# Side-chain recognition between a minibinder and a putative Se/S carrier protein

The target is a putative Se/S carrier protein-like domain-containing protein from the Terrabacteria group; the sequence shown may be a single domain of it.

Target sequence: MLDGLFTFFASHHAIRADKTLRDAGMESALIAGPKELSPNCGTAVRFDFRERDRALALLATKHVEVDAVHPYTPRTDDWRERRPAWRRTRSR

Starting binder, a helical minibinder of 88 residues: SNEEDLDDLSAKDLIRLIEVIILRLEEDPDNPHLIRELARLLRRLREKAAGGSEEIRRQARELLRPYRRVMRRYGRRRAEAARRAAAQ

Modelled complex:
Amino acid sequence: MLDGLFTFFASHHAIRADKTLRDAGMESALIAGPKELSPNCGTAVRFDFRERDRALALLATKHVEVDAVHPYTPRTDDWRERRPAWRRTRSR
Amino acid sequence: SNEEDLDDLSAKDLIRLIEVIILRLEEDPDNPHLIRELARLLRRLREKAAGGSEEIRRQARELLRPYRRVMRRYGRRRAEAARRAAAQ
């Protein structure tokens, strides 16, 4: 259900957006920005596209600058779904 | 972004950004903007982690291996591209 994408001009806006949406109880994910949608910034935020009006209002209250809002269907090999090898479970 | 944009980010924020950019570089390994951004973020993280908790310092150290892997991959790909250009 995260079928929306916010793009940004800078990484600090992306992470503030993710935190803002999550703090408001909305599901979001900070991802590597797709090249075709986010060529100027390496980070973007997935969110529920049905919530776009509420999300934009929240981001505005936090002075988060958004570049664009897109519908976004993750590809079947979405790198967001991969767990990084260095984050695998460690024993004590 | 410049260093001022990173000043208000916590060490945890920087770790999250670094993880995301490393993942983007797995799919876009020749992107010099991402390489520069990664280096900036890691430099800032090391500065913030020096005064952070042991958990934050541990997480920062854990990023060094994937960071070095990404940088070596970038270097190999640039060297390959330079060889091809020289052969033209």

The site includes a target helix bearing Ser11, His12, Ile15, Arg16, Asp18 and Lys19; strand residues Leu30 to Ala32 and Thr43; a loop from Gly33 to Gly42; and a stretch containing Trp79, Pro84, Trp86 and several arginines. The binder lays its second helix across this surface. All structures and changes in binding described here are computed, not measured.

Each step makes substitutions in the best design so far, initially the starting binder. Residues belong to the binder unless identified as the target's.

## 1. Asp13→Tyr and Leu63→Glu

Consider Asp13→Tyr with Leu63→Glu: predicted affinity falls sharply, and the starting design stands. Tyr13 reaches target Leu30 and hydrogen-bonds to target Asp18, but gives up the salt bridge to target Lys19. Glu63 loses the leucine's contact with target Trp86, and the binder shifts position. The new contacts apparently cannot repay the loss of a charge pair and a hydrophobic contact.

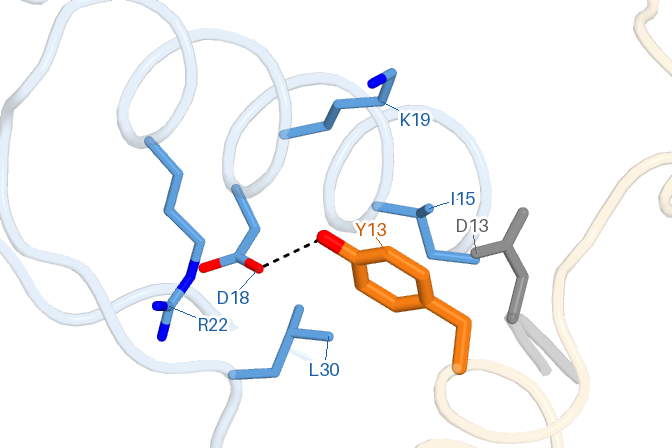
Asp13→Tyr beside target Ile15, Asp18, Lys19 and Leu30, with the old side chain gray, the new one orange and target residues blue. The close-ups each come from a single predicted structure, whose polar contacts are dashed; the text follows the consensus of the predictions, so the two can differ.

## 2. Asp5→Glu and Arg44→His

Asp5→Glu with Arg44→His is predicted to help binding, and both are carried forward. Glu5 still lies against target His12 and, being one methylene longer, forms a salt bridge with target Arg16. Position 44 has no lasting contact in either form, so the new bridge is the likelier cause, although it is not tested alone.

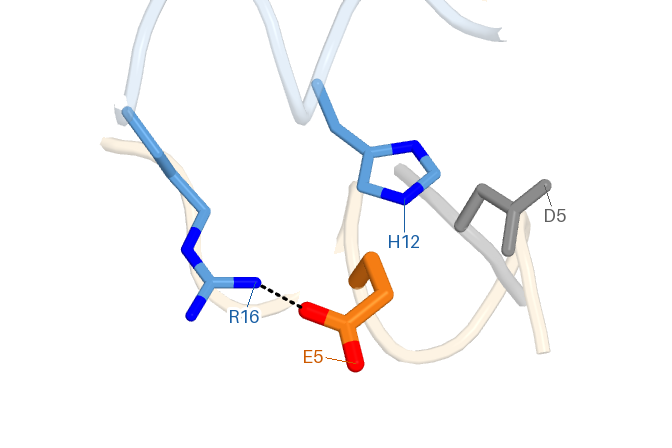
Asp5→Glu with target His12 and Arg16.

## 3. Pro32→Leu and Gly52→Ala

Next to the best design so far, the Pro32→Leu, Gly52→Ala variant is predicted to bind about equally well, and it is set aside. Neither position, in the third helix and a loop respectively, engages the target before or after.

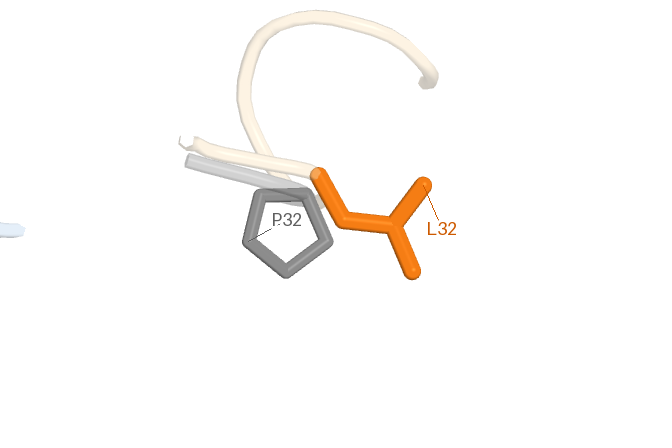
Pro32→Leu, with no target residue near enough to draw.

## 4. Leu17→Ala and Arg69→Gln

With Leu17→Ala and Arg69→Gln, predicted affinity is lowered, and the pair is dropped. Leu17, in the second helix, spans target Ser11 and Ile15, whereas alanine reaches only Ile15. Binder Arg16 also loses its salt bridge to target Asp18. Since Arg69 only grazes target Trp86, thinner packing at position 17 is the more plausible cause.

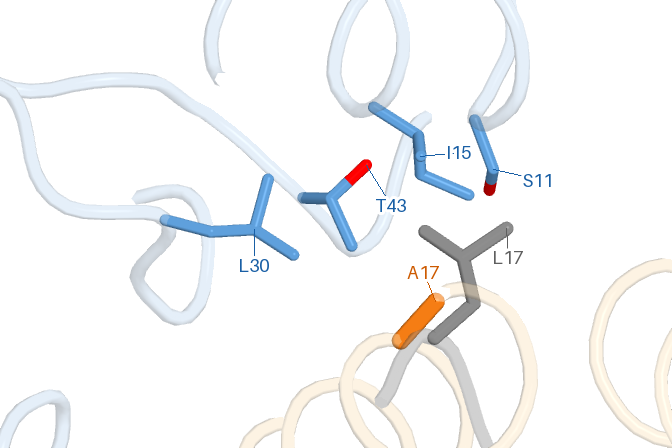
Leu17→Ala with target Ser11, Ile15, Leu30 and Thr43.

## 5. Val20→Ile, Gln59→Arg and Glu62→Gly

Together, Val20→Ile, Gln59→Arg and Glu62→Gly seem not to matter for predicted binding, and they are not retained. Isoleucine covers the same patch as valine: target Leu30, Ile31, Ala32 and Thr43. Gly62 forfeits salt bridges to target Arg87 and Arg90, and Arg59 finds no stable partner. Those bridges may be worth little, as is common for exposed ones, or another substitution may offset their loss.

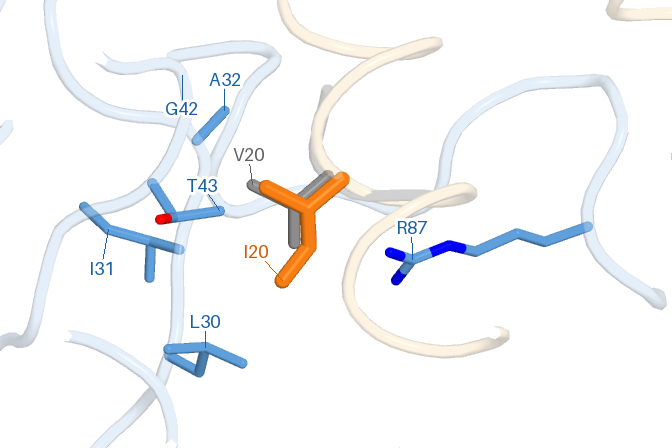
Val20→Ile with target Leu30, Ile31, Ala32 and Thr43.

## 6. Val20→Trp, Leu23→Trp and Pro66→Met

The variant carrying Val20→Trp, Leu23→Trp and Pro66→Met binds worse in the model and is discarded. Trp20 extends to target Arg80, while Trp23 adds contact with target Pro84 and a hydrogen bond to the backbone of target Trp79. Met66, like the proline, rests on target Trp86. Glu62 loses its bridge to target Arg87, but the contacts otherwise offer little explanation; two indoles may be too bulky for the center of the interface.

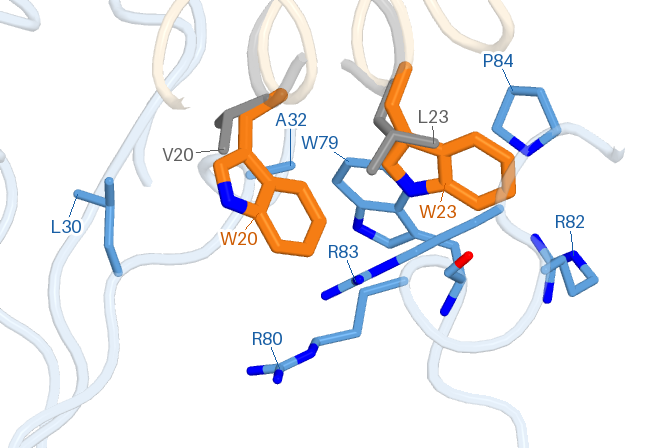
Val20→Trp and Leu23→Trp with target Leu30, Ala32, Trp79, Arg80 and Pro84.

## 7. Ile18→Val, Leu23→Ile and Gln59→Arg

Consider Ile18→Val, Leu23→Ile and Gln59→Arg: predicted affinity rises, and all three enter the best design so far. Where Leu23 leans on target Trp79, the β-branched Ile23 fits against target Ala32 and Pro84. Glu5 gains a backbone hydrogen bond with target Arg16, though Glu62 loses its bridge to target Arg87. Val18 and Arg59 make no lasting contact, which points to position 23 without proving its role.

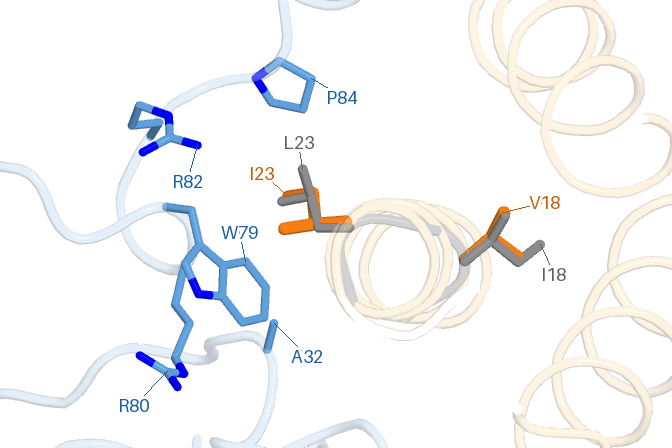
Leu23→Ile and Ile18→Val, with target Ala32, Trp79 and Pro84.

## 8. Asp13→Tyr, Arg24→Pro and Arg58→Trp

Asp13→Tyr, Arg24→Pro and Arg58→Trp are predicted to hurt binding severely and are rejected. The variant cannot be placed reliably on the target, so only the original contacts offer clues. Arg24 hydrogen-bonds to the backbone of target Gly33, Ser38 and Cys41; proline cannot do this and tends to distort a helix. Asp13's pairing with target Lys19 is also removed, whereas Arg58 has only a marginal contact to lose.

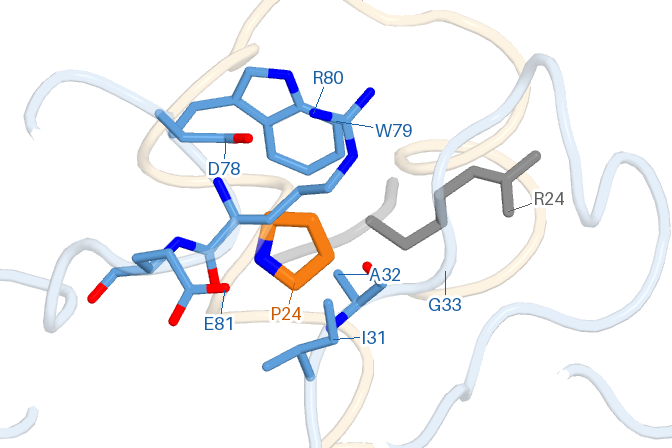
Arg24→Pro near target Ala32, Gly33 and Trp79, with the variant superimposed on the earlier design's pose.

## 9. Val20→Gly and Glu26→Asp

The Val20→Gly, Glu26→Asp variant is predicted to bind far worse and is not kept. Valine covers target Leu30, Ile31, Ala32 and Thr43, but glycine merely brushes target Ala32 and Gly42. Position 26 is out of contact either way. The likely costs are an unfilled hydrophobic patch and a less stable second helix.

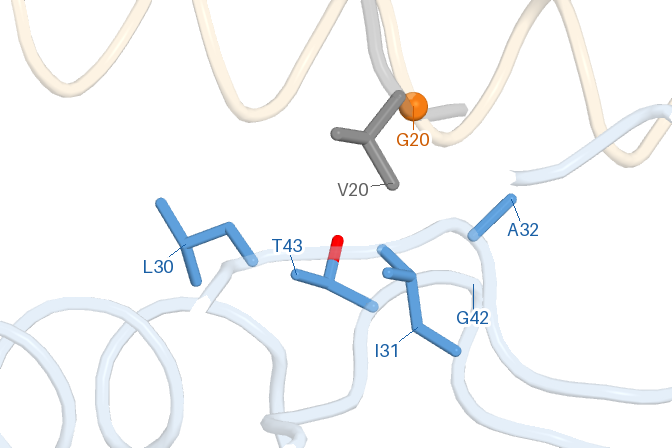
Val20→Gly with target Leu30, Ile31, Ala32 and Thr43.

## 10. Glu27→Asn and Glu62→Gly

Under Glu27→Asn and Glu62→Gly, computed affinity drops, so the best design so far is unchanged. Both glutamates are peripheral here, Glu27 skimming target Arg82 and Glu62 target Trp86 and Arg90. Asn27 settles against target Trp79, and Gly62 touches nothing. These changes explain little, though removing two negative charges near an arginine-rich surface may weaken longer-range attraction.

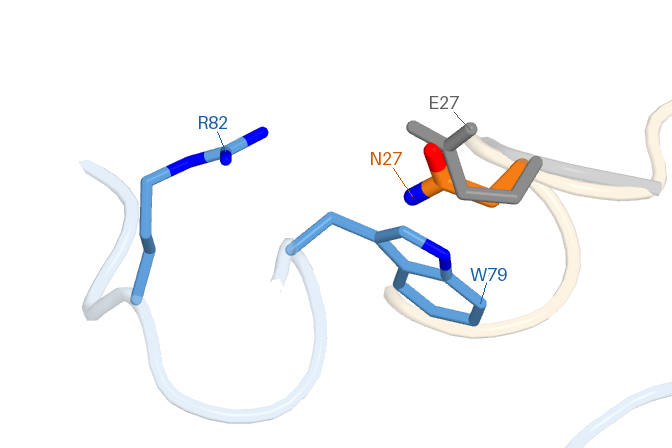
Glu27→Asn with target Trp79 and Arg82.

## 11. Arg24→Pro and Arg59→Lys

Arg24→Pro with Arg59→Lys appears very damaging to predicted binding, and neither is adopted. Pro24 touches only target Ala32, the arginine's hydrogen bonds to the target loop vanish, and the binder moves. Because the other substitution is conservative and out of contact, the proline is probably responsible, through lost bonds, helix distortion or both.

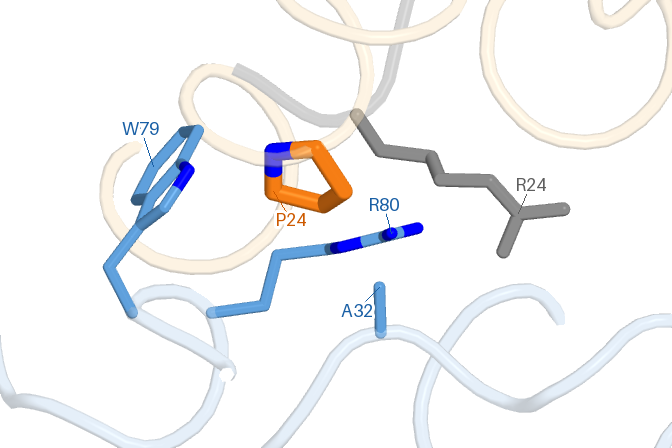
Arg24→Pro near target Ala32, Trp79 and Arg80, with the old binder superimposed on the new pose.

## 12. Glu5→Gln, Arg24→Leu and Glu27→Phe

With Glu5→Gln, Arg24→Leu and Glu27→Phe, modelled binding is much worse, and the variant is abandoned. No dependable pose emerges. Leucine suits a helix, yet its side chain offers no hydrogen-bond donors to the target loop, suggesting that position 24 needs more than helical preference. Gln5, however, also lacks the charge that pairs with target Arg16, and Phe27 adds bulk, so the cause may be shared.

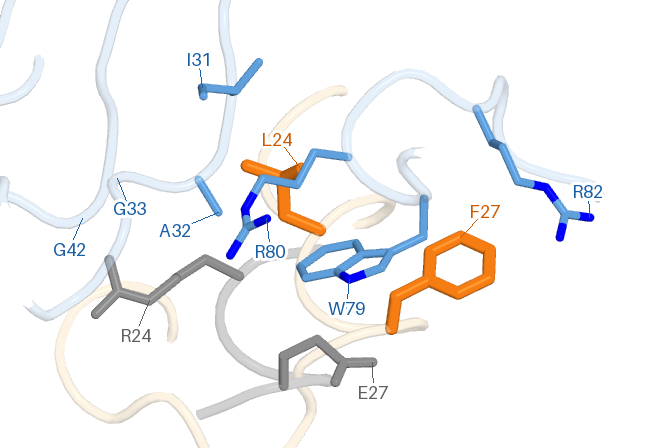
Arg24→Leu and Glu27→Phe with target Gly33, Gly42, Trp79 and Arg82.

## 13. Asn2→Ser, Arg16→Met and Leu63→Glu

Consider Asn2→Ser, Arg16→Met and Leu63→Glu: predicted affinity is greatly reduced, and none is kept. Met16 preserves packing against target Ile15 and Leu30 but cannot pair with target Asp18. Glu63 again leaves target Trp86, and Glu5 loses its bridge to target Arg16. Position 2 stays marginal. As in step 1, charge pairing and hydrophobic contact are lost together, and their effects cannot be separated.

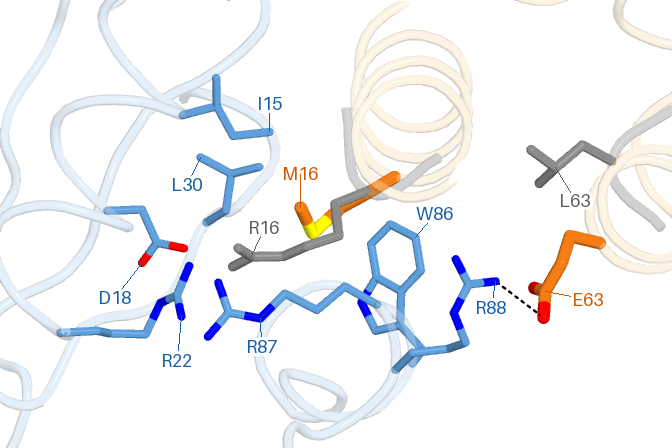
Arg16→Met and Leu63→Glu with target Ile15, Asp18, Leu30 and Trp86.

## 14. Leu9→Trp and Asn31→Tyr

Leu9→Trp with Asn31→Tyr, both in loops, is expected to hurt binding greatly and goes no further. Trp9 meets target His12 and Ile15, as leucine does, and Tyr31 hydrogen-bonds to the backbone of target Pro39 and Cys41. The binder shifts, however, and Asp13 parts from target Lys19. The larger rings may fit only by displacing established contacts.

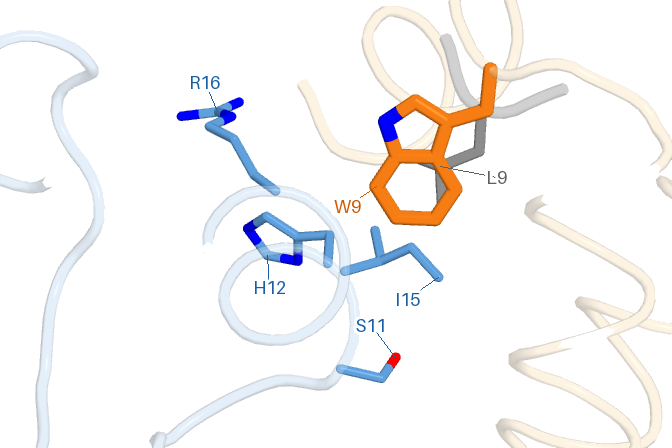
Leu9→Trp with target Ser11, His12, Ile15 and Arg16.

## 15. Leu9→Lys and Leu34→Met

The Leu9→Lys, Leu34→Met variant binds far worse by prediction and is also left behind. Met34, in the third helix, makes fuller contact with target Cys41 and Gly42. Lys9, though, withdraws from target His12 and Ile15, and Glu5 loses its hold on target His12 and Arg16. A positive charge plausibly suits neither the hydrophobic contact nor the nearby target arginine.

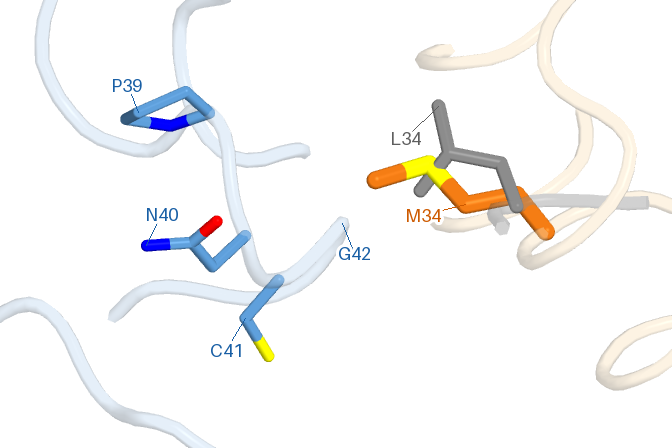
Leu34→Met with target Pro39, Asn40, Cys41 and Gly42.

## 16. Asp13→Gly, Leu17→Ile and Leu63→Ile

With Asp13→Gly, Leu17→Ile and Leu63→Ile, predicted affinity falls steeply, and the set is rejected. Gly13 loses both target Ile15 and Lys19. Ile17 keeps target Ile15 but trades target Ser11 for Leu30, while Ile63 still touches target Trp86. Binder Arg16 also separates from target Asp18. Weakened pairing along the target helix is a reasonable explanation.

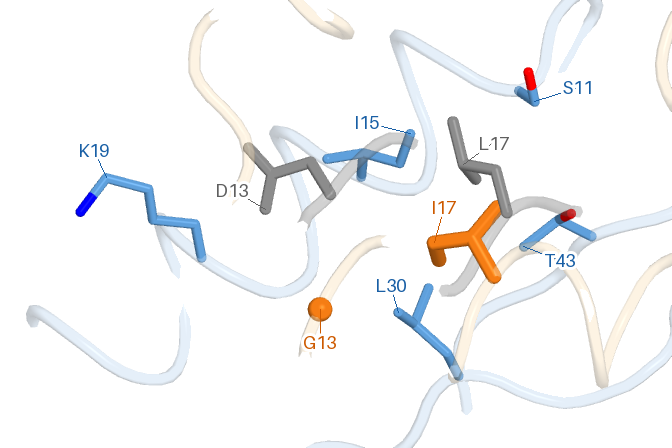
Leu17→Ile and Asp13→Gly with target Ser11, Ile15, Lys19 and Leu30.

## 17. Val20→Ile and Leu34→Val

Val20→Ile with Leu34→Val is predicted to help binding, and both join the best design so far. Ile20 covers the same strand patch with an extra carbon, and Val34 sits against target Gly42. Nearby, His33 gains a hydrogen bond to target Asn40, and Glu37 one to the backbone of target Gly42. The smaller valine may let the third helix approach the loop more closely. Ile20 brought no net gain among other substitutions in step 5, so its share is uncertain.

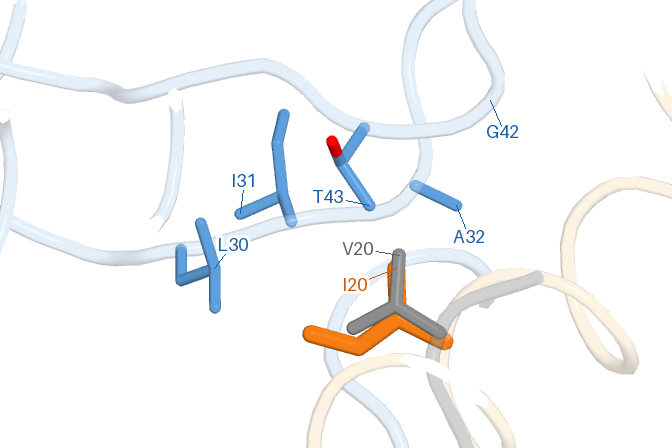
Val20→Ile with target Leu30, Ile31, Ala32, Gly42 and Thr43.

## 18. Asp13→Glu and Glu27→Asn

The Asp13→Glu, Glu27→Asn variant is modelled to bind about as well as the best design so far, which stays in place. Asn27 preserves contact with target Trp79. Glu13 keeps target Ile15 but loses the salt bridge to target Lys19. That bridge therefore seems dispensable here, and the earlier losses with tyrosine and glycine may reflect charge, shape or the accompanying substitutions.

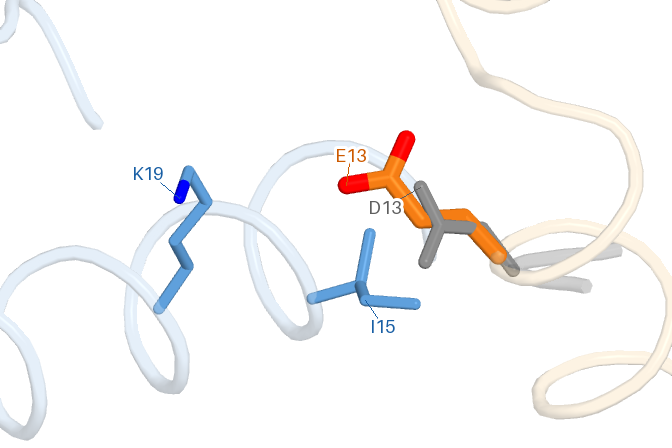
Asp13→Glu with target Ile15 and Lys19.

## 19. Glu5→Thr, Glu37→Asp and Leu63→Val

Consider Glu5→Thr, Glu37→Asp and Leu63→Val: predicted affinity is lowered, and they are not adopted. Each shortens a side chain. Thr5 loses target His12 and Arg16, Asp37 keeps its hydrogen bonds to target Ser11 but not to target Gly42, and Val63 falls short of target Trp86. Lost reach at any of these positions could account for the result.

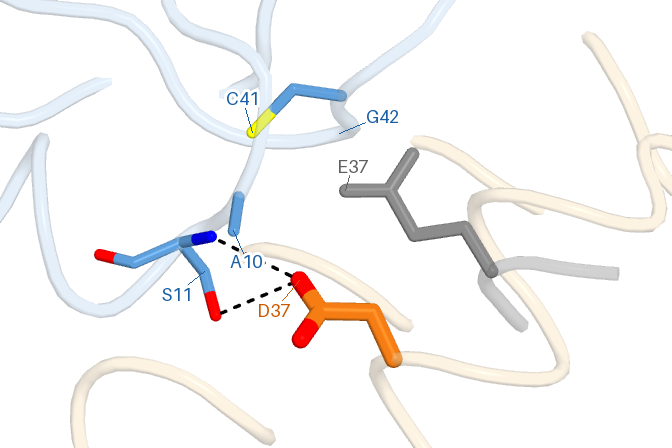
Glu37→Asp with target Ser11, Cys41 and Gly42.

## The resulting design

The best design overall comes from step 17 and carries Asp5→Glu, Ile18→Val, Val20→Ile, Leu23→Ile, Leu34→Val, Arg44→His and Gln59→Arg. It is predicted to bind far better than the starting design, with a confidently modelled interface.

Final sequence: SNEEELDDLSAKDLIRLVEIIIIRLEEDPDNPHVIRELARLLRHLREKAAGGSEEIRRRARELLRPYRRVMRRYGRRRAEAARRAAAQ

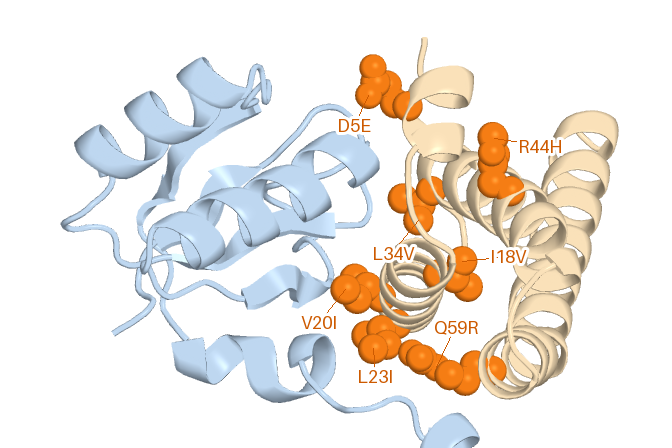
The final complex, with the target pale blue, the binder pale orange and side chains that differ from the start as orange spheres.

## What the target asks of a binder

The predictions favor medium-sized aliphatic side chains at the center: Ile20 over the target's strands and Ile23 among target Ala32, Trp79 and Pro84. Around them, Leu9 and Leu17 cover target Ile15, and leucine at 63 reaches target Trp86.

At the target loop, they favor Arg24 donating hydrogen bonds to the backbone, a compact Val34, and Glu37 spanning target Ser11 and Gly42. Along the target helix, they favor Glu5 opposite target Arg16, binder Arg16 opposite target Asp18, and an acidic residue at 13. Positions 32 and 52 appear tolerant, as does asparagine at 27 in some settings.

Because substitutions came in groups, these preferences remain inferences. The predictions argue against proline or leucine at 24, glycine at 13 or 20, tyrosine at 13, alanine at 17, lysine at 9, glutamate at 63, and tryptophan at 9, 20 or 23, even where a larger side chain makes new contacts.